Fitting a minibinder to a snail Apple domain protein

A patch that mixes oily and polar side chains poses an awkward chemical problem. A binder has to shield the oily ones from water while leaving the polar ones with hydrogen-bonding partners. This site, on an Apple domain-containing protein from the sea snail Littorina saxatilis, set leucines and phenylalanines among serines and histidines. The binder was a helical protein of 71 residues.

The target sequence: MGLTTTVMLLLVVTIAHAWSSKQVCRRNAWLEKPCAAPEDCKVKMSECFKGRCLCTPGFYYSIRSNTCVTQCSPSDLSDSYLTYLDSFLHSSLAYYEQESELTADSLQNCSALCLSQQLCHSFGFLTGIGLHACLMFDVIAADVIPTRFSRVFSETFSHVGVQATSTFYQRKCA

The starting binder: RELDEDDEEAHIVYDVVLEIIAFSLNKEKRRRLRSLDRTKLREVKKSGLTGKEMVKIMIQFLIEKYREFKR

Predicted starting complex, target first:
Amino acid sequence: MGLTTTVMLLLVVTIAHAWSSKQVCRRNAWLEKPCAAPEDCKVKMSECFKGRCLCTPGFYYSIRSNTCVTQCSPSDLSDSYLTYLDSFLHSSLAYYEQESELTADSLQNCSALCLSQQLCHSFGFLTGIGLHACLMFDVIAADVIPTRFSRVFSETFSHVGVQATSTFYQRKCA
Amino acid sequence: RELDEDDEEAHIVYDVVLEIIAFSLNKEKRRRLRSLDRTKLREVKKSGLTGKEMVKIMIQFLIEKYREFKR
Repeated sequence: MGLTTTVMLLLVVTIAHAWSSKQVCRRNAWLEKPCAAPEDCKVKMSECFKGRCLCTPGFYYSIRSNTCVTQCSPSDLSDSYLTYLDSFLHSSLAYYEQESELTADSLQNCSALCLSQQLCHSFGFLTGIGLHACLMFDVIAADVIPTRFSRVFSETFSHVGVQATSTFYQRKCA
Repeated sequence: RELDEDDEEAHIVYDVVLEIIAFSLNKEKRRRLRSLDRTKLREVKKSGLTGKEMVKIMIQFLIEKYREFKR
């Protein structure tokens, strides 16, 4: 066990500890914790969304203040997302027609495409009906509240016998 | 048994599919798609179809046109 081996082991342990600490902090954050009832979600303007506390759609999660806020400047958008399962924001609000990259063929590519642009605040990824759609949005105004956001995408599509999935991803605000 | 055009859930799906396909096309193809959509919808309604059955046919038609425009 030479000095080089000891240093390498210390680096591995240190890196693992730092990574583990980040994971623990995320699990214990007021937002994104498990919930069973609305009162379990203490962050203002949050809700119990399918068993997890998330900001009500139309609000950004401010990591710094641990609150749901109505605005997030492009320079404050983080590289992480809140995930809204089986959800869809109305595609008429999407801006991908303004960019050269119209669609991404995978969730990973859609996520990376959104992170590469300061205009992209959120994205939806739809799979089914013979399509893969990457829908990017540059603003989620508070007035896009329930009438433009669906929490029951697959149920709505199954109404006409169509199998499809959609998940909505909202960038956190730093 | 609703046979009218008021099946709101079916119309939501139809609108979503039309919008997603339209936004995937350039301005000229989008205009052509909307024209084809209107013409096909009139044809389907003349055949007496409404609600879910009309929407299923319209969705299949729109997906077929999307594939044609992407070639």

Every structure and binding outcome here was a prediction from computer modelling, with nothing measured. Each candidate was made from the best design so far, called the reference, and compared with it. Substitutions were always in the binder, which initially met the target through its first and third helices.

The first candidate changed Lys56 to Met and Ile59 to Leu, and its predicted hold on the target was looser than the reference's. Both positions lay in the third helix. Lys56 had rested against target Val160, whereas methionine met Val162 instead, and position 59 only grazed the target with either side chain. Binder Lys52 also lost contact with target His159. The pair was dropped.

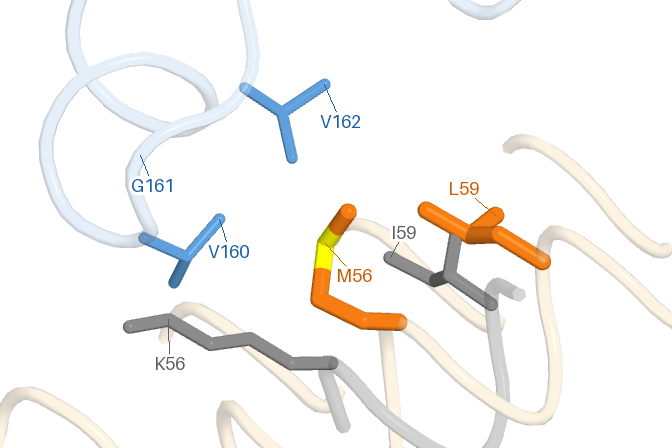
Lys56 to Met and Ile59 to Leu beside target Val160 and Val162, with old side chains in gray, new ones in orange and target residues in blue. These views use one predicted model apiece and draw its polar contacts as dashes; some don't hold up in repeat predictions, and the text doesn't count them.

With Asp7 to Lys and Ala22 to Val, both in the first helix, the next candidate lost on predicted affinity. Asp7 had hydrogen-bonded to target His159, while lysine, longer and opposite in charge, found no lasting partner. Neither did alanine or valine at position 22. The missing bond was a plausible cause, though the two substitutions were not separated.

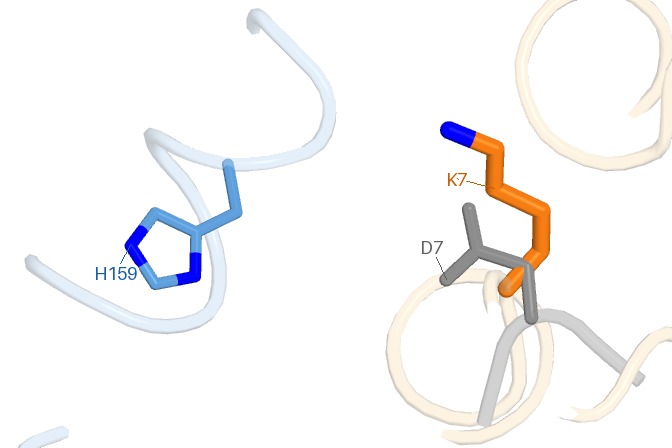
Asp7 to Lys near target His159.

Tyr66 to Trp, in the third helix, was a probable impairment in the model. Tyrosine had lain against target Leu131, and the larger tryptophan ring kept that contact while also reaching Gly130. The contacts did not explain the loss.

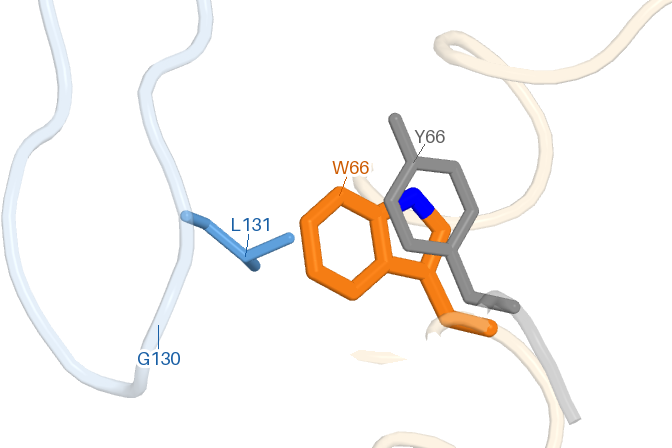
Tyr66 to Trp beside target Gly130 and Leu131.

With Val13 to Leu and Tyr66 to Leu, the target was expected to be held more weakly. Val13, in the first helix, had nestled against target Thr156, Phe157 and Val160. Leucine there traded Val160 for Phe153, while Leu66 touched target Gly130 and Leu131. The whole binder shifted, pulling its Glu9 off target His159 and its Val16 off Phe157, which suggested that the new shapes did not fit the old seating.

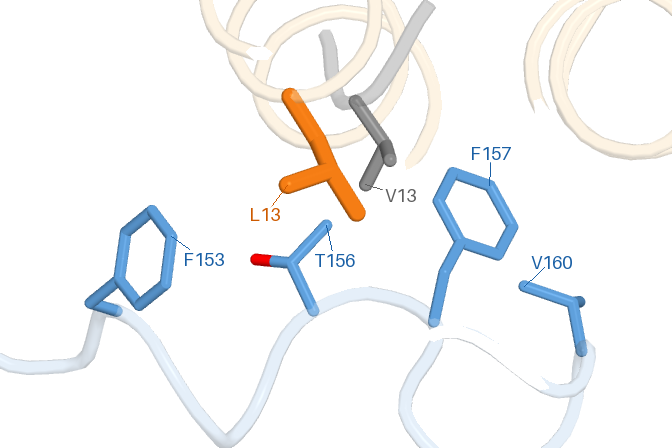
Val13 to Leu among target Phe153, Thr156, Phe157 and Val160.

Phe23 to His together with Ser24 to Val gave a firmer predicted hold than the reference. At this end of the first helix, phenylalanine had touched target Tyr96, and histidine added Ala94 and Leu135. Serine had only brushed target Thr103, whereas valine settled on Ala133. The backbone of binder Val16 also gained a hydrogen bond to target Ser91, and binder Glu19 met Ser92. A smaller, polar ring beside a nonpolar neighbor seemed to suit this mixed surface, although neither could be credited alone. This candidate became the reference.

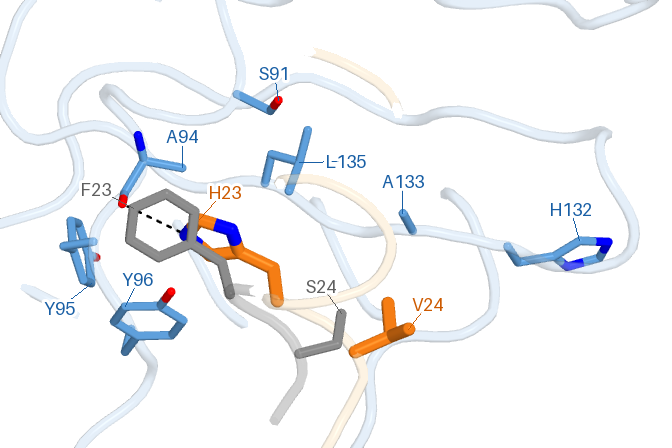
Phe23 to His and Ser24 to Val near target Ala94, Tyr96, Ala133 and Leu135.

Against the new reference, Glu19 to Arg lost on computed affinity. Glutamate, in the first helix, had lain against target Ser91 and Ser92, which arginine hardly reached. Contacts elsewhere rearranged, with binder Val16 leaving target His90. The long, positive side chain apparently fitted the serines less well.

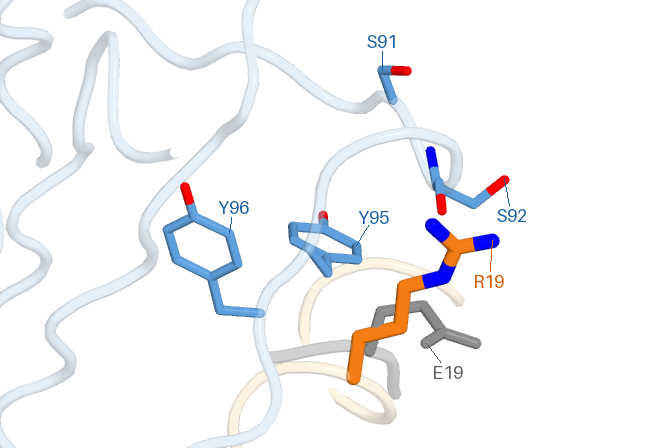
Glu19 to Arg beside target Ser91 and Ser92.

Arg34 to Lys, in the second helix, was modelled as a probable wash. Arginine had hydrogen-bonded to target Tyr96, and lysine kept the charge but made no lasting contact. That bond seemed to be worth little, and the reference kept its arginine.

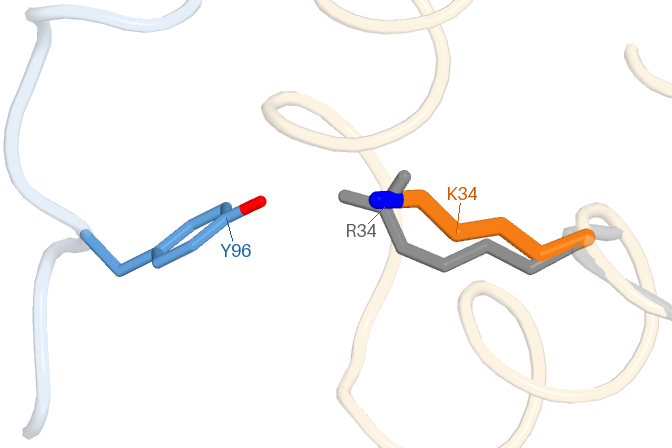
Arg34 to Lys near target Tyr96.

Under Val13 to Lys and Val16 to Glu, the target was predicted to be held far more weakly. Val13 had covered target Thr156, Phe157 and Val160, and Val16 had met Phe88, His90 and Phe157. The model could no longer place the binder with confidence, so there were no new contacts to read. The likely trouble was the cost of stripping water from charges pressed against a largely oily surface.

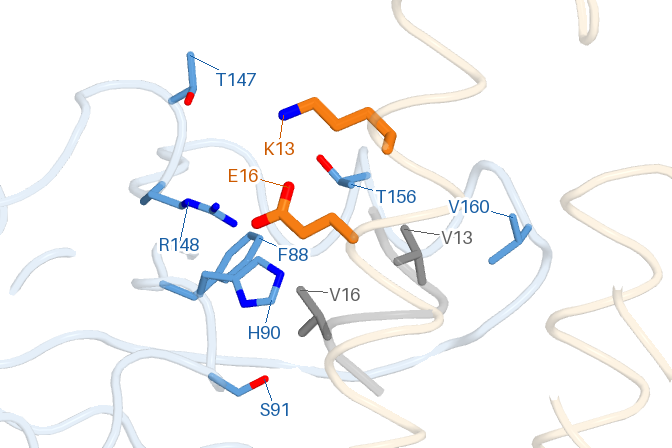
Val13 to Lys and Val16 to Glu, laid onto the earlier design's pose, near target Phe88, His90, Thr156 and Val160.

Glu9 to Lys with Val13 to Ala loosened the predicted hold. In the first helix, Glu9 had touched target Thr156 and His159, and lysine kept only His159. Alanine kept target Phe157 but fell short of Thr156 and Val160, and binder Asp7 lost its bond to His159. Either the reversed charge or the smaller side chain could have been responsible.

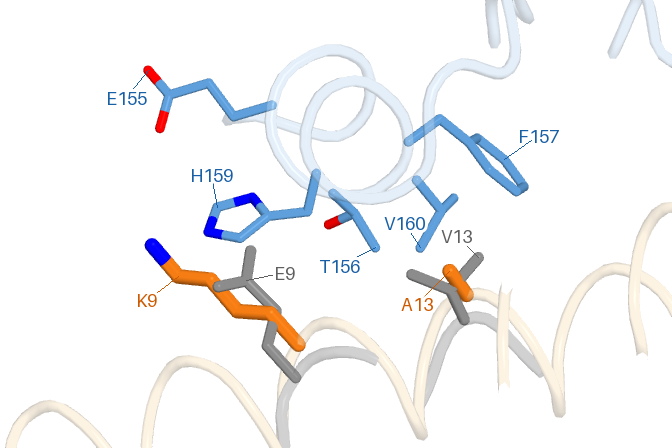
Glu9 to Lys and Val13 to Ala beside target Thr156, Phe157, His159 and Val160.

The candidate with Asp7 to Tyr and Ile59 to Leu lost heavily on predicted affinity. Tyrosine gave up the bond to target His159, although binder Glu9 took it over. Ile59 had by now settled against target Val162, which leucine only skimmed, and binder Val55 came off Val160. Poorer packing by the third helix may have contributed, but leucine was never tried alone.

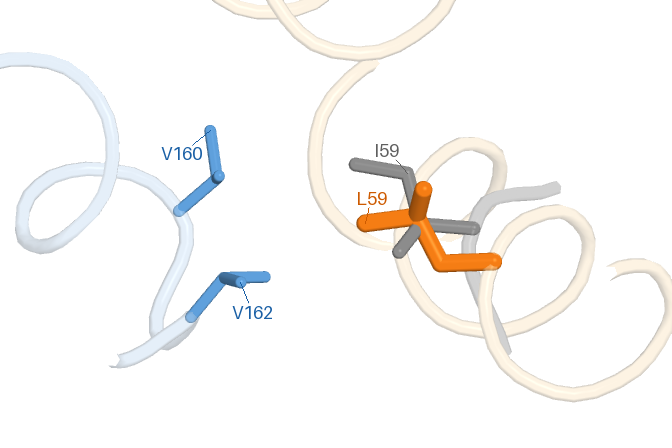
Ile59 to Leu near target Val160 and Val162.

Glu19 to Met combined with Tyr66 to Trp came out of the model as a probable large impairment. Methionine left target Ser91 and Ser92 for the rings of Phe88, His90 and Tyr95, while tryptophan stayed on Leu131. The backbone bond from binder Val16 to target Ser91 disappeared. The new oily contacts apparently did not make up for what was disturbed, though tryptophan had already done poorly by itself.

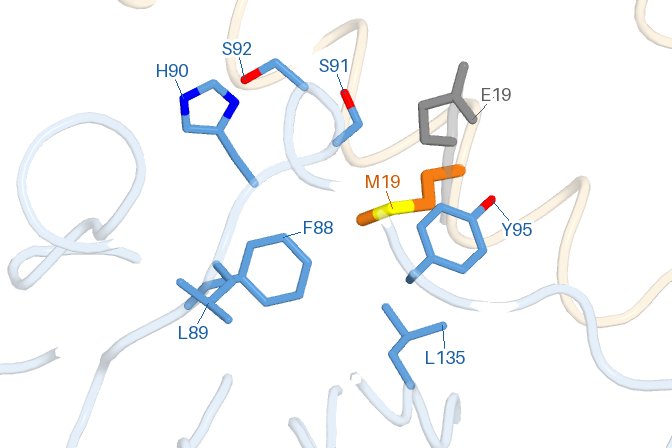
Glu19 to Met among target Phe88, His90, Ser91, Ser92 and Tyr95.

With His23 to Leu, the model expected the target to be held more weakly. Leucine kept target Tyr96 and Leu135 but exchanged Ala94 for Ser91. Binder Arg30 and Arg34 both lost Tyr96, and the Val16 backbone lost its bond to Ser91. Since Val24 stayed in place, this showed that histidine mattered in its own right, perhaps because a flat, polar ring fitted here better than a branched hydrocarbon.

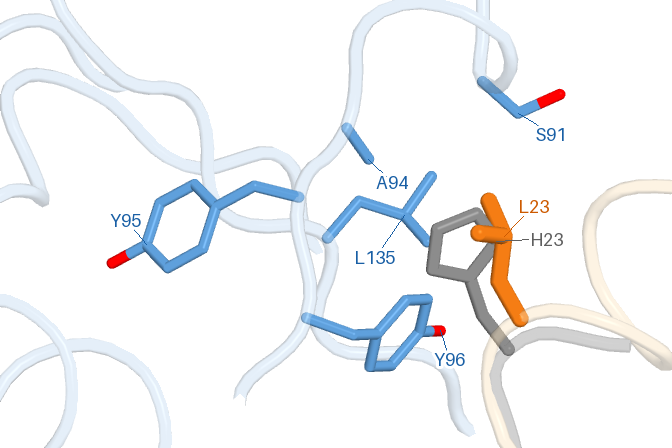
His23 to Leu near target Ser91, Ala94, Tyr96 and Leu135.

Judged against the reference, Val16 to Ala had a firmer modelled hold. Alanine gave up target Phe157 but kept Phe88, His90 and the backbone bond to Ser91. The binder backbone at positions 12 and 16 now also hydrogen-bonded to His90, and Glu9 replaced Asp7 as the partner of target His159. The smaller side chain probably let the helix sit closer, and alanine also favors helices more than valine does. This candidate became the reference.

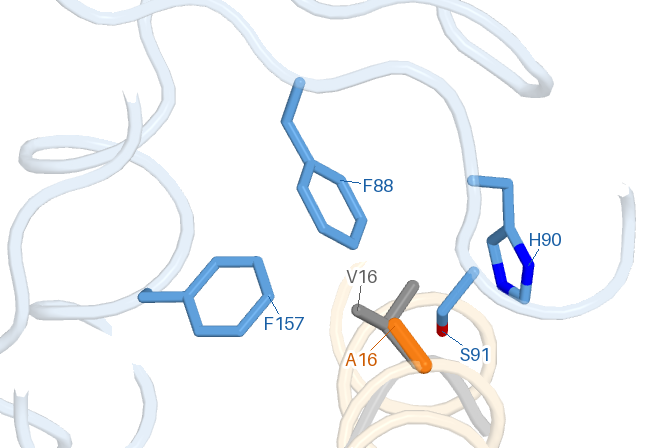
Val16 to Ala beside target Phe88, His90, Ser91 and Phe157.

Glu19 to Ser with Lys52 to Thr lost to that reference on predicted affinity. The short serine reached target Ser91 but not Ser92, while position 52, in the third helix, remained at the fringe of His159 and Val160. Hydrogen bonds vanished between binder Ala16 and target His90, and between binder His23 and the backbone of target Ala94. This fitted the idea that glutamate helped seat the first helix, without isolating it.

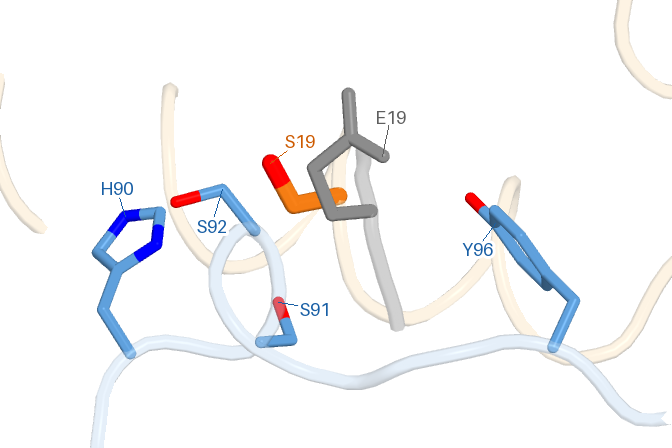
Glu19 to Ser near target Ser91 and Ser92.

Asp15 to Glu and Asn26 to Lys amounted to a probable wash in the computation. In the first helix, aspartate had scarcely reached the target, whereas the longer glutamate touched His90 and formed a salt bridge with Arg148. In the binder loop that followed, lysine lost asparagine's contact with target Glu101. Gain and loss may have cancelled, or both may have been minor. Neither substitution was kept.

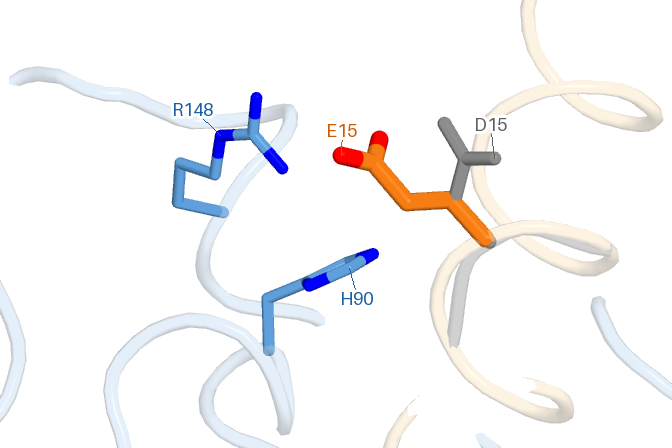
Asp15 to Glu beside target His90 and Arg148.

With Ile12 to Asn and Val13 to Ala, the target was expected to be held much more weakly. Ile12, in the first helix, had leaned on target Thr147 and bonded through its backbone to His90, and asparagine did neither. Alanine still touched target Phe157 and Val160 and added Thr156, but binder Ala16 came away from His90. Losing nonpolar bulk at adjacent positions may have unseated this stretch.

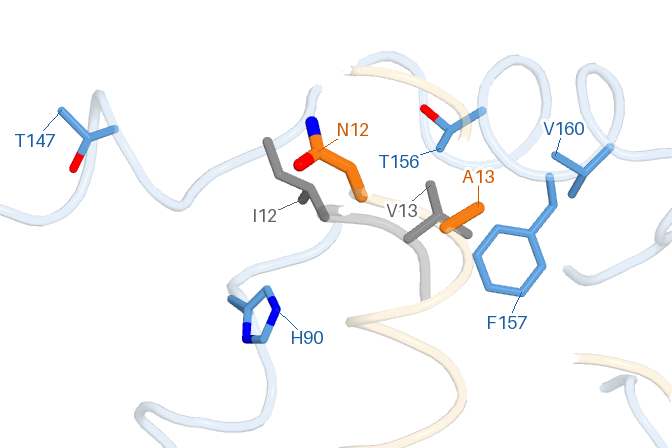
Ile12 to Asn and Val13 to Ala near target His90, Thr147, Phe157 and Val160.

Tyr66 to Trp, made on the current reference, gave a far looser predicted hold. Tryptophan still lay on target Leu131, but the binder shifted, breaking the backbone bonds from positions 12 and 16 to target His90 and separating Val13 from target Val160. A change in the third helix had thus disturbed the first, perhaps because the bulkier ring was hard to accommodate.

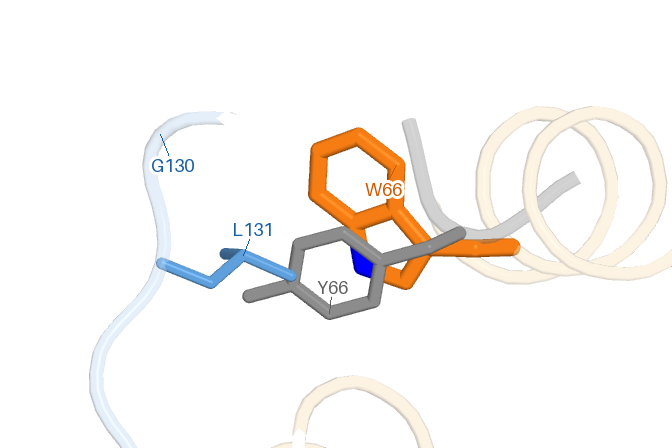
Tyr66 to Trp next to target Gly130 and Leu131.

The candidate carrying Ile20 to Gly and Ala22 to Gln lost by a wide margin on predicted affinity. Ile20, in the first helix, had filled the space among target Phe88, Leu126 and Leu131, and glycine left only glancing contacts. Glutamine reached target Tyr96, which alanine had just brushed, but the backbone bonds to His90 were lost. Glycine was the likelier culprit, since it removes oily packing and destabilizes helices, although it was not tested alone.

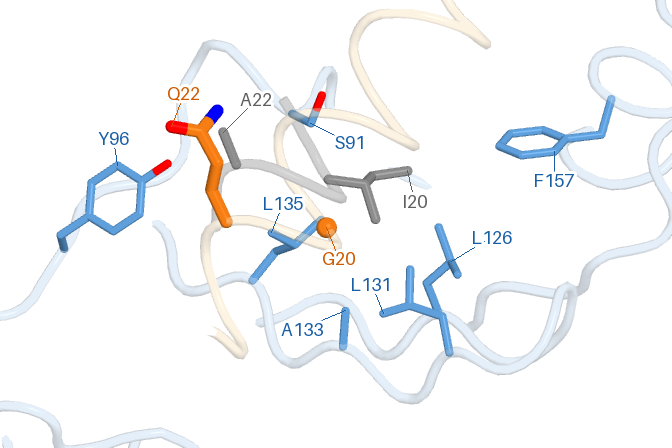
Ile20 to Gly and Ala22 to Gln near target Tyr96, Leu126, Leu131 and Leu135.

The best design overall therefore carried Val16 to Ala, Phe23 to His and Ser24 to Val. It was predicted to bind far better than the starting binder, with a confidently modelled interface.

Its sequence: RELDEDDEEAHIVYDAVLEIIAHVLNKEKRRRLRSLDRTKLREVKKSGLTGKEMVKIMIQFLIEKYREFKR

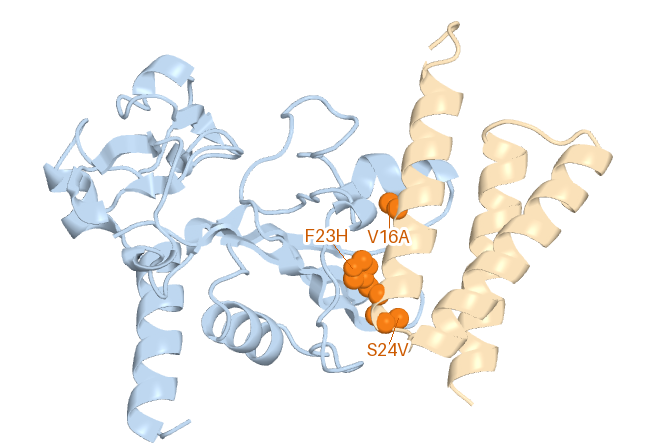
The final complex, with the target in pale blue, the binder in pale orange and side chains that differ from the start as orange spheres.

The predictions favored a closely seated first helix. Its nonpolar face put Ile12 on target Thr147, Val13 and Val17 on Phe157, Ile20 among Phe88, Leu126 and Leu131, and Val24 on Ala133. Binder position 16 did best with a small alanine, its backbone bonded to target His90 and Ser91. Polar side chains were favored at position 19, with glutamate beside target Ser91 and Ser92, and at position 23, with histidine against Ala94, Tyr96 and Leu135. An acidic binder residue, Glu9 in the end, partnered target His159. The third helix added Val55, Lys56 and Ile59 around target Val160, Ile63 on Ile129 and Tyr66 on Leu131.

The predictions went against tryptophan at binder position 66, arginine at 19 and leucine at 23. On the less direct evidence of paired substitutions, they also disfavored charges at 13 and 16, resizing Val13, and removing the nonpolar bulk of Ile12 or Ile20. Extra contacts did not reliably help, and what the models favored was side chains that covered the oily surface while letting the binder's backbone reach target His90 and Ser91.